# A minibinder against a mycobacterial zinc-finger protein

Target, a zinc-finger domain-containing protein from Mycobacteriaceae: MTVYDNTVPAIDCVEFVHLVDDLVDSDPQQWGAIVEKHLQDCPPCLVYLQQMLDLKILLNVAFDGEKLSNEQIAGVINAINAFRTSEQ

Starting binder, 91 residues: SPYYLIKKILKLLFASIILNANSKEYKKLLKKVLDKVIKIFKSKEEVEKYKEIFSKIQDFLIKKYNFSEEEIFLLKENHDKFFDELLKEFN

Backbone model:
């Protein structure tokens, strides 16, 4: 069944990389069919987007004080905070 | 701000997994980020300090996701290349 894959405009990975900041800052339900098609067609770009979402959370906690419950991320945040306050 | 710098650099470096690092498209992106970042760092020592932070964040993101050994090598190589180019601007 060749439904809709060819009727939704495609973007390439270069275009996707340029969009990622906007995607990270927006509601996922508002990304739209073009982005959703690319994410289905390109698992590496899906991983990249997920990484940038994690990066946003990590940086917000490190610099803007949002609490973090994830133990893996907390370890990185503690390292960043120690580096930022490198009083030694 | 350190937040903005870290975000821009890491966005570029992880993009090397989905864009060929030798491609014209990636090299253009690298140049744009490098040109912006050079204006923000004030010394070689500051660059070295932030290089350590970037490495720790990169390692965390690598561990969370199942990257192949080739992908990890590319990420670390591109990290080193980026900071080598940045350090050249400070002599």
């Amino acid at each position: 069944m060749t439904v809709y894959d060819n009727t939704v405009p495609a973007i390439d990975c270069v275009e996707f990389v340029h969009l990622v900041d906007d995607l990270v800052d927006s509601d996922p339900q508002q990304w739209g069919a073009i982005v959703e098609k690319h994410l289905q067609d390109c698992p590496p770009c899906l991983v990249y987007l997920q990484q940038m979402l994690d990066l946003k959370i990590l940086l917000n906690v490190a610099f803007d004080g949002e609490k973090l419950s994830n133990e893996q991320i907390a370890g990185v945040i503690n390292a960043i905070n120690a580096f930022r306050t490198s009083e030694q | 701000s350190p937040y903005y710098l870290i975000k821009k650099i890491l966005k570029l470096l992880f993009a090397s997994i989905i864009l060929n690092a030798n491609s014209k498209e990636y090299k253009k992106l690298l140049k744009k980020v490098l040109d912006k970042v050079i204006k923000i760092f004030k010394s070689k020592e500051e660059v070295e300090k932030y290089k350590e932070i970037f490495s720790k964040i990169q390692d965390f993101l690598i561990k969370k996701y199942n990257f192949s050994e080739e992908e990890i090598f590319l990420l670390k190589e591109n990290h080193d290349k980026f900071f080598d180019e940045l350090l050249k601007e400070f002599n």

The site was mostly helical. Binder helix 1 lay along a largely hydrophobic strip running from target V14 and V17 past Y48 and M52 to L59 and F63, with D21 alongside. Helix 3 and the following loop met a more polar edge at target Q50, Q51 and D54. All structures and binding effects here were computed, and none was tested experimentally.

## Helix 3, its loop and the N-terminus

The first variant, Y50->Q/E52->S/L61->K, changed helix 3, where Y50 and E52 had no persistent partners and L61 grazed target Q51 and D54. Modelled with the target, it was seemingly a weaker binder and was dropped. It could not be placed reliably, so the cause remained unclear.

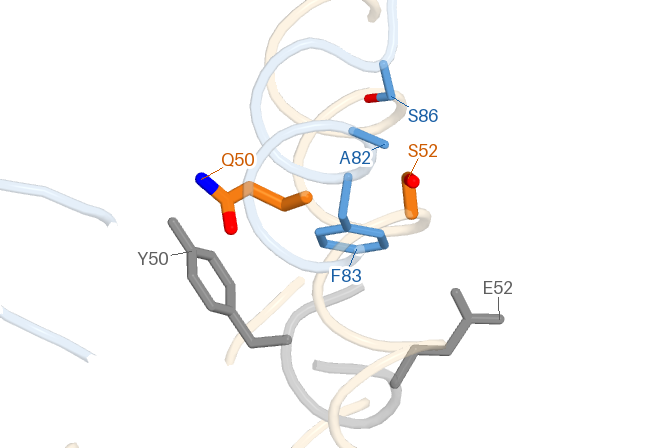
Y50->Q/E52->S overlaid on the earlier pose near target A82, F83 and S86, with old side chains gray, new ones orange and target residues blue. These views use one predicted model apiece and draw its polar contacts as dashes; the text counts only contacts that most of the models share.

N66->K/F67->K altered the loop, where only F67 rested against the target, at Q51. It appeared to enhance binding in the model and became the running best. Binder K67 hydrogen-bonded to target Q51, K66 stayed free, and binder P2, K56 and I57 gained contacts with target K67, I77 and L55, respectively. A polar partner may suit the glutamine amide better than a ring, though neither mutation was tested alone.

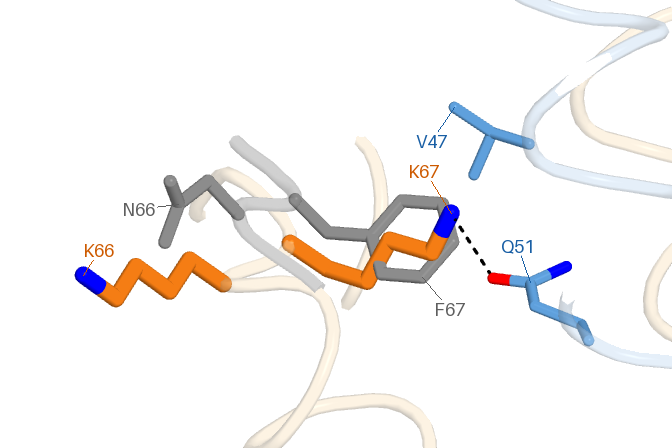
N66->K/F67->K near target V47 and Q51, with the old binder overlaid on the new pose.

In P2->S/L10->M/L30->K/E48->K, P2 had lain against the target's F63–L68 loop and L10 against target L55, while the others had no lasting contacts. The predicted interaction was strengthened, and all four were kept. M10 still met target L55, and S2 only brushed the loop, so the contacts did not explain the gain.

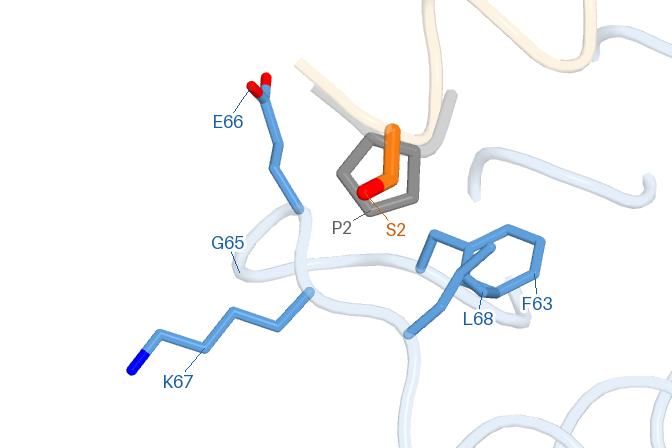
P2->S beside target F63 and G65 through L68.

## Helix 2

V33->T, at a position without steady target contact, left predicted binding about equal to that of the running best, which was retained. T33 also stayed off the interface, and shifts elsewhere, including a hydrogen bond from binder S2 to the target L68 backbone, brought no net benefit.

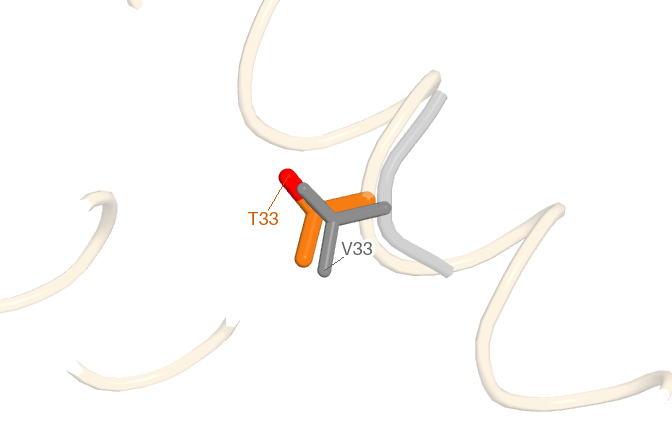
V33->T, with no target residue close enough to show.

L29->H replaced a leucine that lightly touched target V17 and H18. The modelled variant was seemingly a much weaker binder and was discarded. H29 settled against target H18, but a polar ring may have fitted poorly in a space suited to leucine.

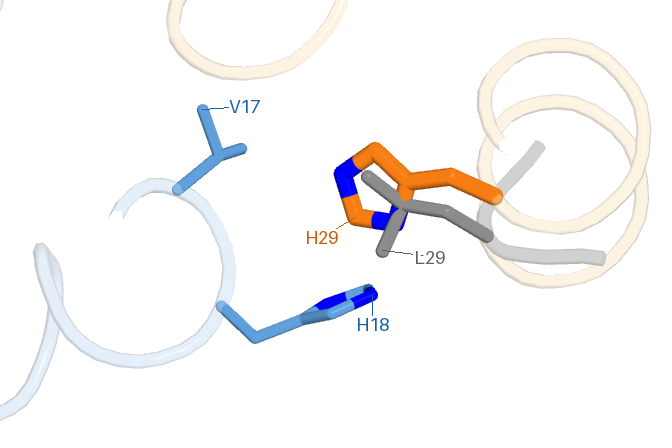
L29->H beside target V17 and H18.

## Helix 1 and its neighbours

K11->Y/L19->H changed two well-connected residues. K11 had formed a salt bridge with target D21, made a backbone hydrogen bond to Y48 and lain against V20 and M52; L19 had covered target C13, V14 and V17. The pair appeared to impair modelled binding severely and was rejected. No reliable complex emerged, though losing the charge pair or the hydrophobic cover could have been responsible.

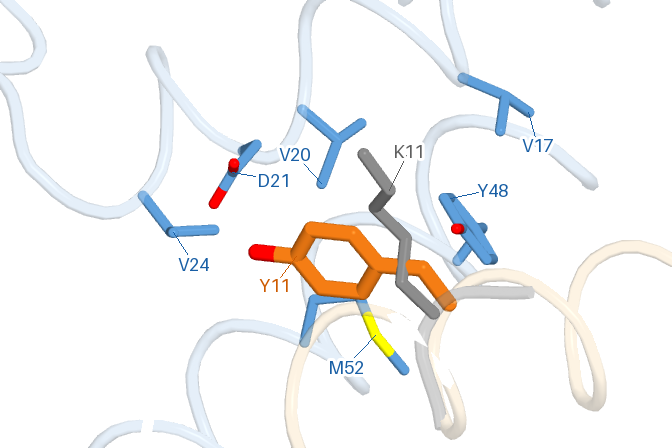
K11->Y among target V20, D21, Y48 and M52.

M10->F/K11->R enlarged the residue on target L55 and exchanged the cation at target D21. The computed interaction was greatly weakened, and the running best stood. F10 still met target L55, and R11 kept the salt bridge and backbone hydrogen bond but lost target V20. Charge alone was apparently insufficient, and either bulkier side chain may have spoiled the fit.

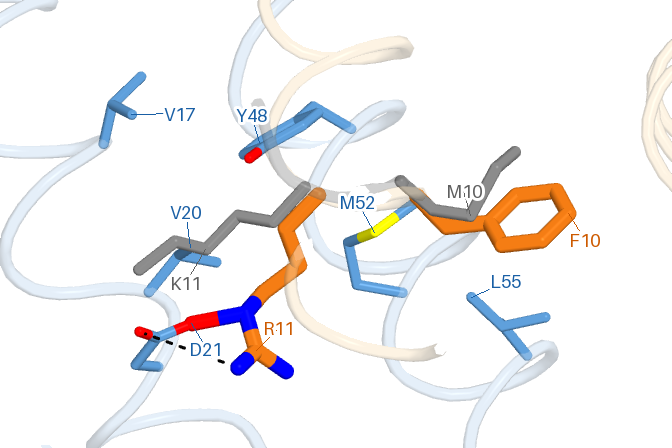
M10->F/K11->R with target V20, D21, Y48, M52 and L55.

I18->V/Y50->D/I57->V/L61->F spanned helices 1 and 3. I18 had contacted target V17, P44 and Y48; Y50, target L68; I57, target L55, L58 and V76; and L61, marginally, target Q51 and D54. The set was predicted to bind far less well and was dropped. Its placement was uncertain, but trimming hydrophobic contacts and putting a charge near a leucine were plausible costs.

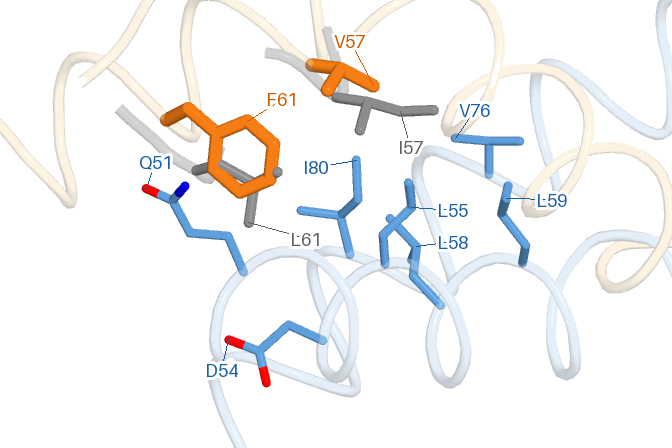
I57->V/L61->F overlaid on the earlier pose near target Q51, D54, L55, L58 and V76.

I6->V shortened a side chain touching target L59, F63 and L68. In the model it was seemingly a weaker binder, so isoleucine stayed. V6 no longer reached target F63, suggesting that the extra carbon helped fill this hydrophobic corner.

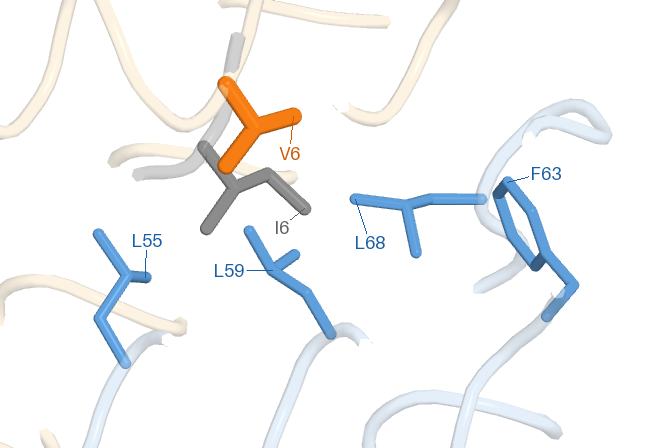
I6->V near target L59, F63 and L68.

F14->L removed a ring that lay against target Y48, Q51 and M52. It appeared to enhance computed binding and was carried forward. L14 kept target Y48 and Q51, while binder K11 gained target V17, binder L61 settled onto target Q51, and binder K8 lost its salt bridge to target D21. The smaller leucine perhaps let its neighbours seat more closely.

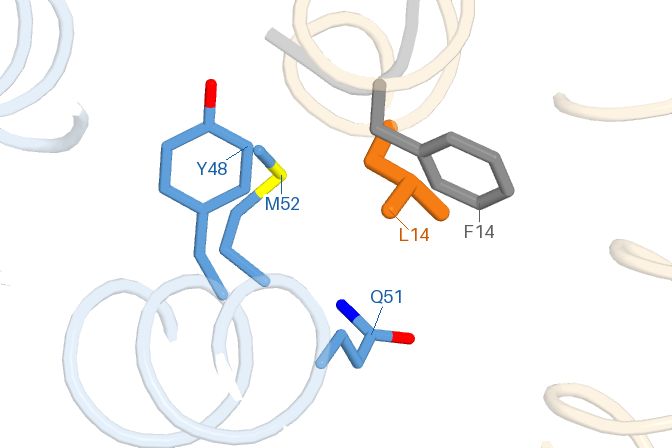
F14->L against target Y48, Q51 and M52.

K8->A/F54->I/N78->E changed residues in helices 1, 3 and 4 that by then had no stable target partners. The predicted interaction was strengthened, giving a new running best. The replacements also stayed clear of the target, while binder I18 traded target V17 and P44 for C13. The contacts offered no clear explanation; an effect on the binder's own fold was possible.

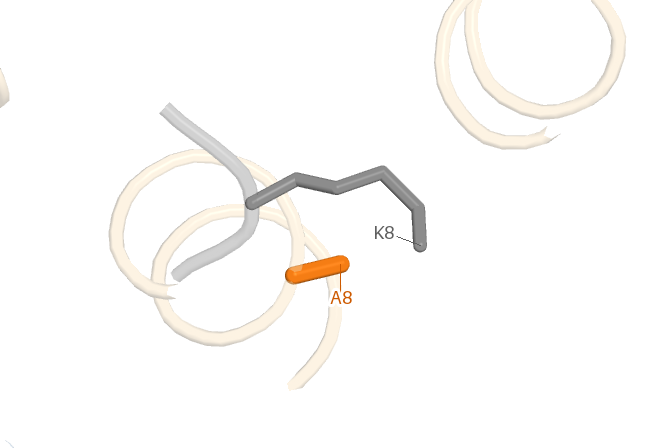
K8->A, with no target residue near enough to draw.

K11->P/L14->I replaced the partner of target D21 and the leucine on target Y48 and Q51. Predicted binding fell far below the running best, and the variant was discarded without a dependable pose. Proline removed the charge and probably disturbed helix 1, although isoleucine may have contributed.

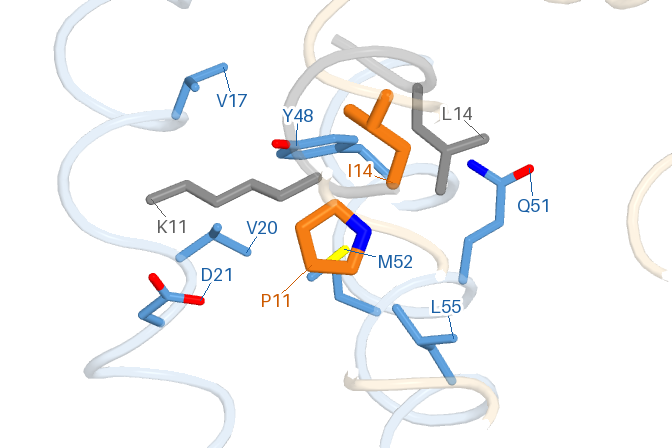
K11->P/L14->I overlaid on the earlier pose near target D21, Y48 and Q51.

## The face shared by helices 1 and 3

I53->A cut back a side chain touching target I73 and V76. The modelled variant was seemingly no different as a binder and was not adopted. A53 met target F83 instead, suggesting that bulk was dispensable here.

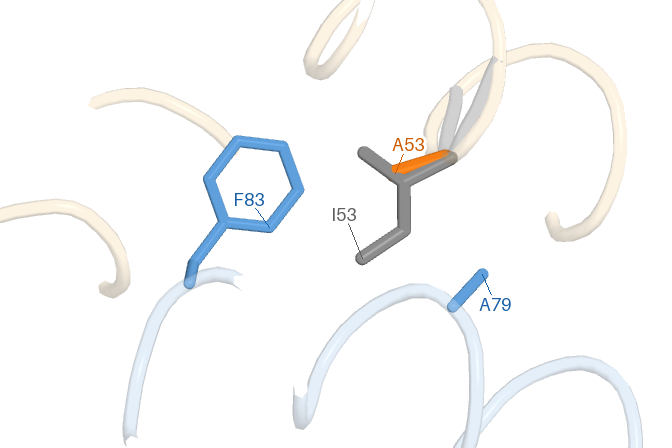
I53->A near target A79 and F83, with the old binder overlaid on the new pose.

Next came Y3->D/Y65->W. Y3 had touched target L59 and F63 and hydrogen-bonded to N60; Y65 had lain on target V47, Q50 and Q51, hydrogen-bonding to D54 and the Q50 backbone. The pair appeared to impair modelled binding and was dropped. Most packing survived, but the bonds to target N60 and Q50 disappeared, and either loss may have mattered.

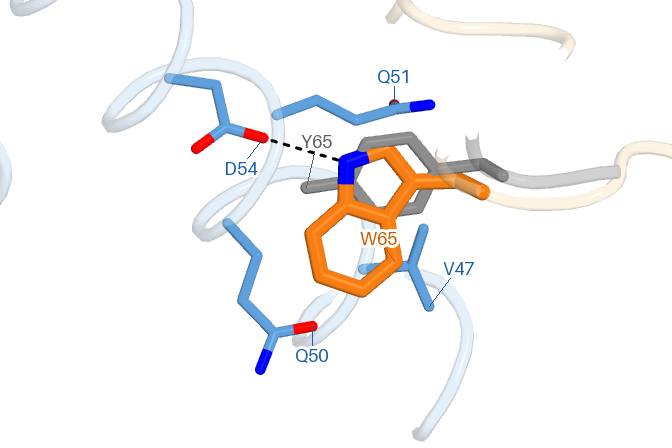
Y65->W with target V47, Q50, Q51 and D54.

K11->Y/K49->Y/K56->R/I57->P changed the lysine at target D21, two lysines skimming target L68, N70, I77 and I80, and the isoleucine on target L55, L58 and V76. The computed interaction was greatly weakened, and nothing was kept. No trustworthy complex resulted; the missing charge pair and a proline within helix 3 were likely liabilities.

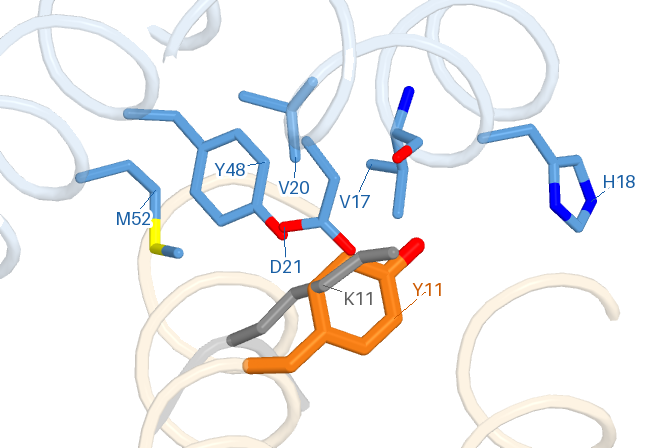
K11->Y overlaid on the earlier pose near target V17, D21, Y48 and M52.

L14->V/A15->V altered neighbours that shared target Y48 and touched target Q51 and V17, respectively. It was predicted to make the binder much less potent and was rejected. Both valines kept those partners, but binder K11 lost target V20 and its backbone bond to Y48, and binder I18 lost target C13. Adjacent β-branched residues may have strained the helix or pushed it outward.

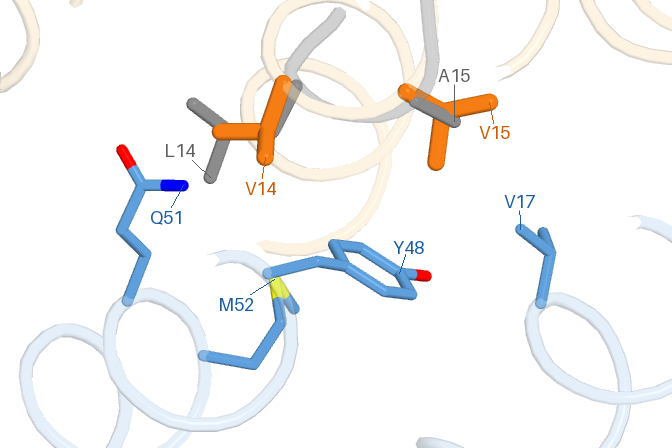
L14->V/A15->V beside target V17, Y48, Q51 and M52.

F60->K replaced a ring resting on target I80, F83 and R84. As modelled, it was seemingly a weaker binder, so phenylalanine remained. K60 only grazed target L58, and binder I57 lost target L55 and V76. A cation probably suited this hydrophobic, arginine-flanked patch poorly.

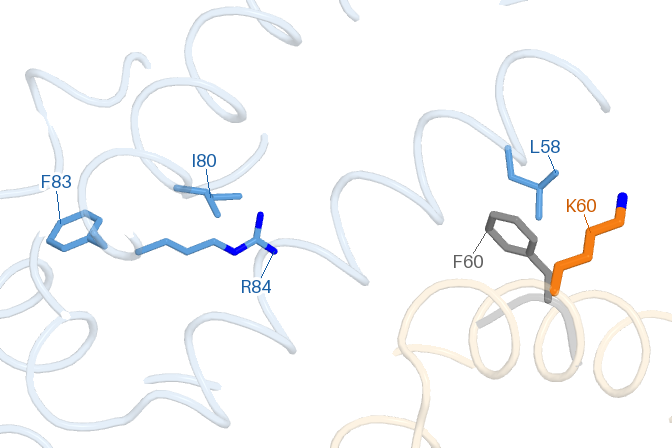
F60->K near target L58, I80, F83 and R84.

In S1->E/K56->E/F60->W/L61->F, S1 had been free, K56 had brushed target I77 and I80, F60 had covered the target F83 patch, and L61 had met target Q51. The combination appeared to impair predicted binding and was set aside. Yet W60 hydrogen-bonded to target E87, F61 spread onto target D54 and L55, E56 met target I77, and E1 approached target G65 and E66. These added contacts did not account for the decline.

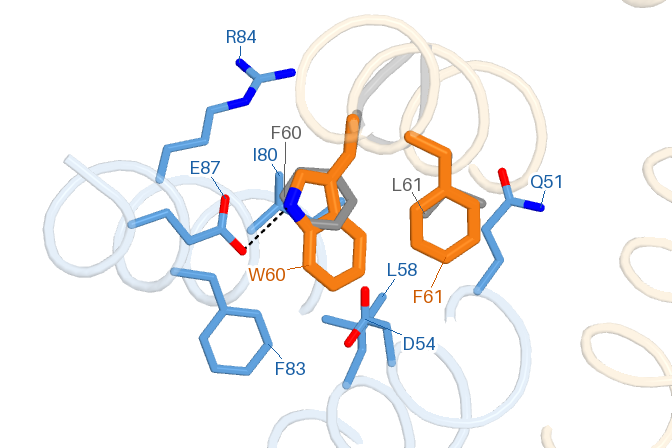
F60->W/L61->F among target Q51, D54, L58, F83 and E87.

Y3->H/I6->L/I18->F/K64->Y changed two residues on target L59 and F63, the isoleucine on target C13, C45 and Y48, and a lysine salt-bridged to target D54. The predicted interaction was sharply weakened, and the running best held. With the pose unresolved, crowding by F18 and the missing salt bridge were only candidate causes.

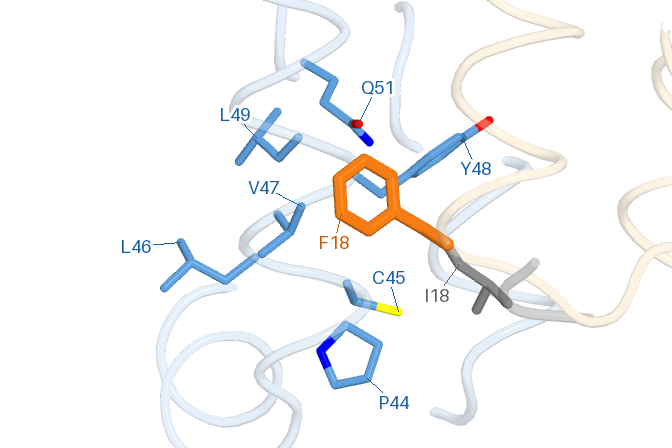
I18->F overlaid on the earlier pose near target P44, C45 and Y48.

## The whole interface

The best design combined P2->S/K8->A/L10->M/F14->L/L30->K/E48->K/F54->I/N66->K/F67->K/N78->E and was predicted to bind far better than the start, with a confidently modelled interface.

Final sequence: SSYYLIKAIMKLLLASIILNANSKEYKKLKKKVLDKVIKIFKSKEEVKKYKEIISKIQDFLIKKYKKSEEEIFLLKEEHDKFFDELLKEFN

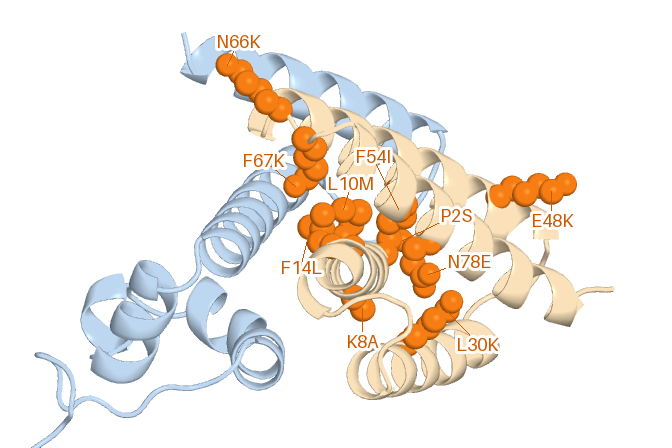
The final complex, with the target pale blue, the binder pale orange and side chains differing from the start as orange spheres.

The predictions favored two hydrophobic helical faces edged with polar contacts. On binder helix 1, that meant lysine at 11 for target D21, isoleucine at 6 to reach target F63, and leucine rather than phenylalanine at 14. Small A15, nonpolar M10, I18 and L19, and hydrogen-bonding Y3 completed that face, though none was tested alone. On helix 3, they favored aromatic F60 against the target F83 patch, beside hydrophobic I57, while position 53 tolerated alanine. Binder K64, Y65 and K67 supplied polar partners for target Q50, Q51 and D54, again on evidence from combined mutations.

The models argued against histidine at binder position 29 and lysine at 60 and, less directly, against replacing K11, putting proline in either contact helix, or pairing valines at 14 and 15. Larger side chains and extra contacts did not by themselves improve predicted binding.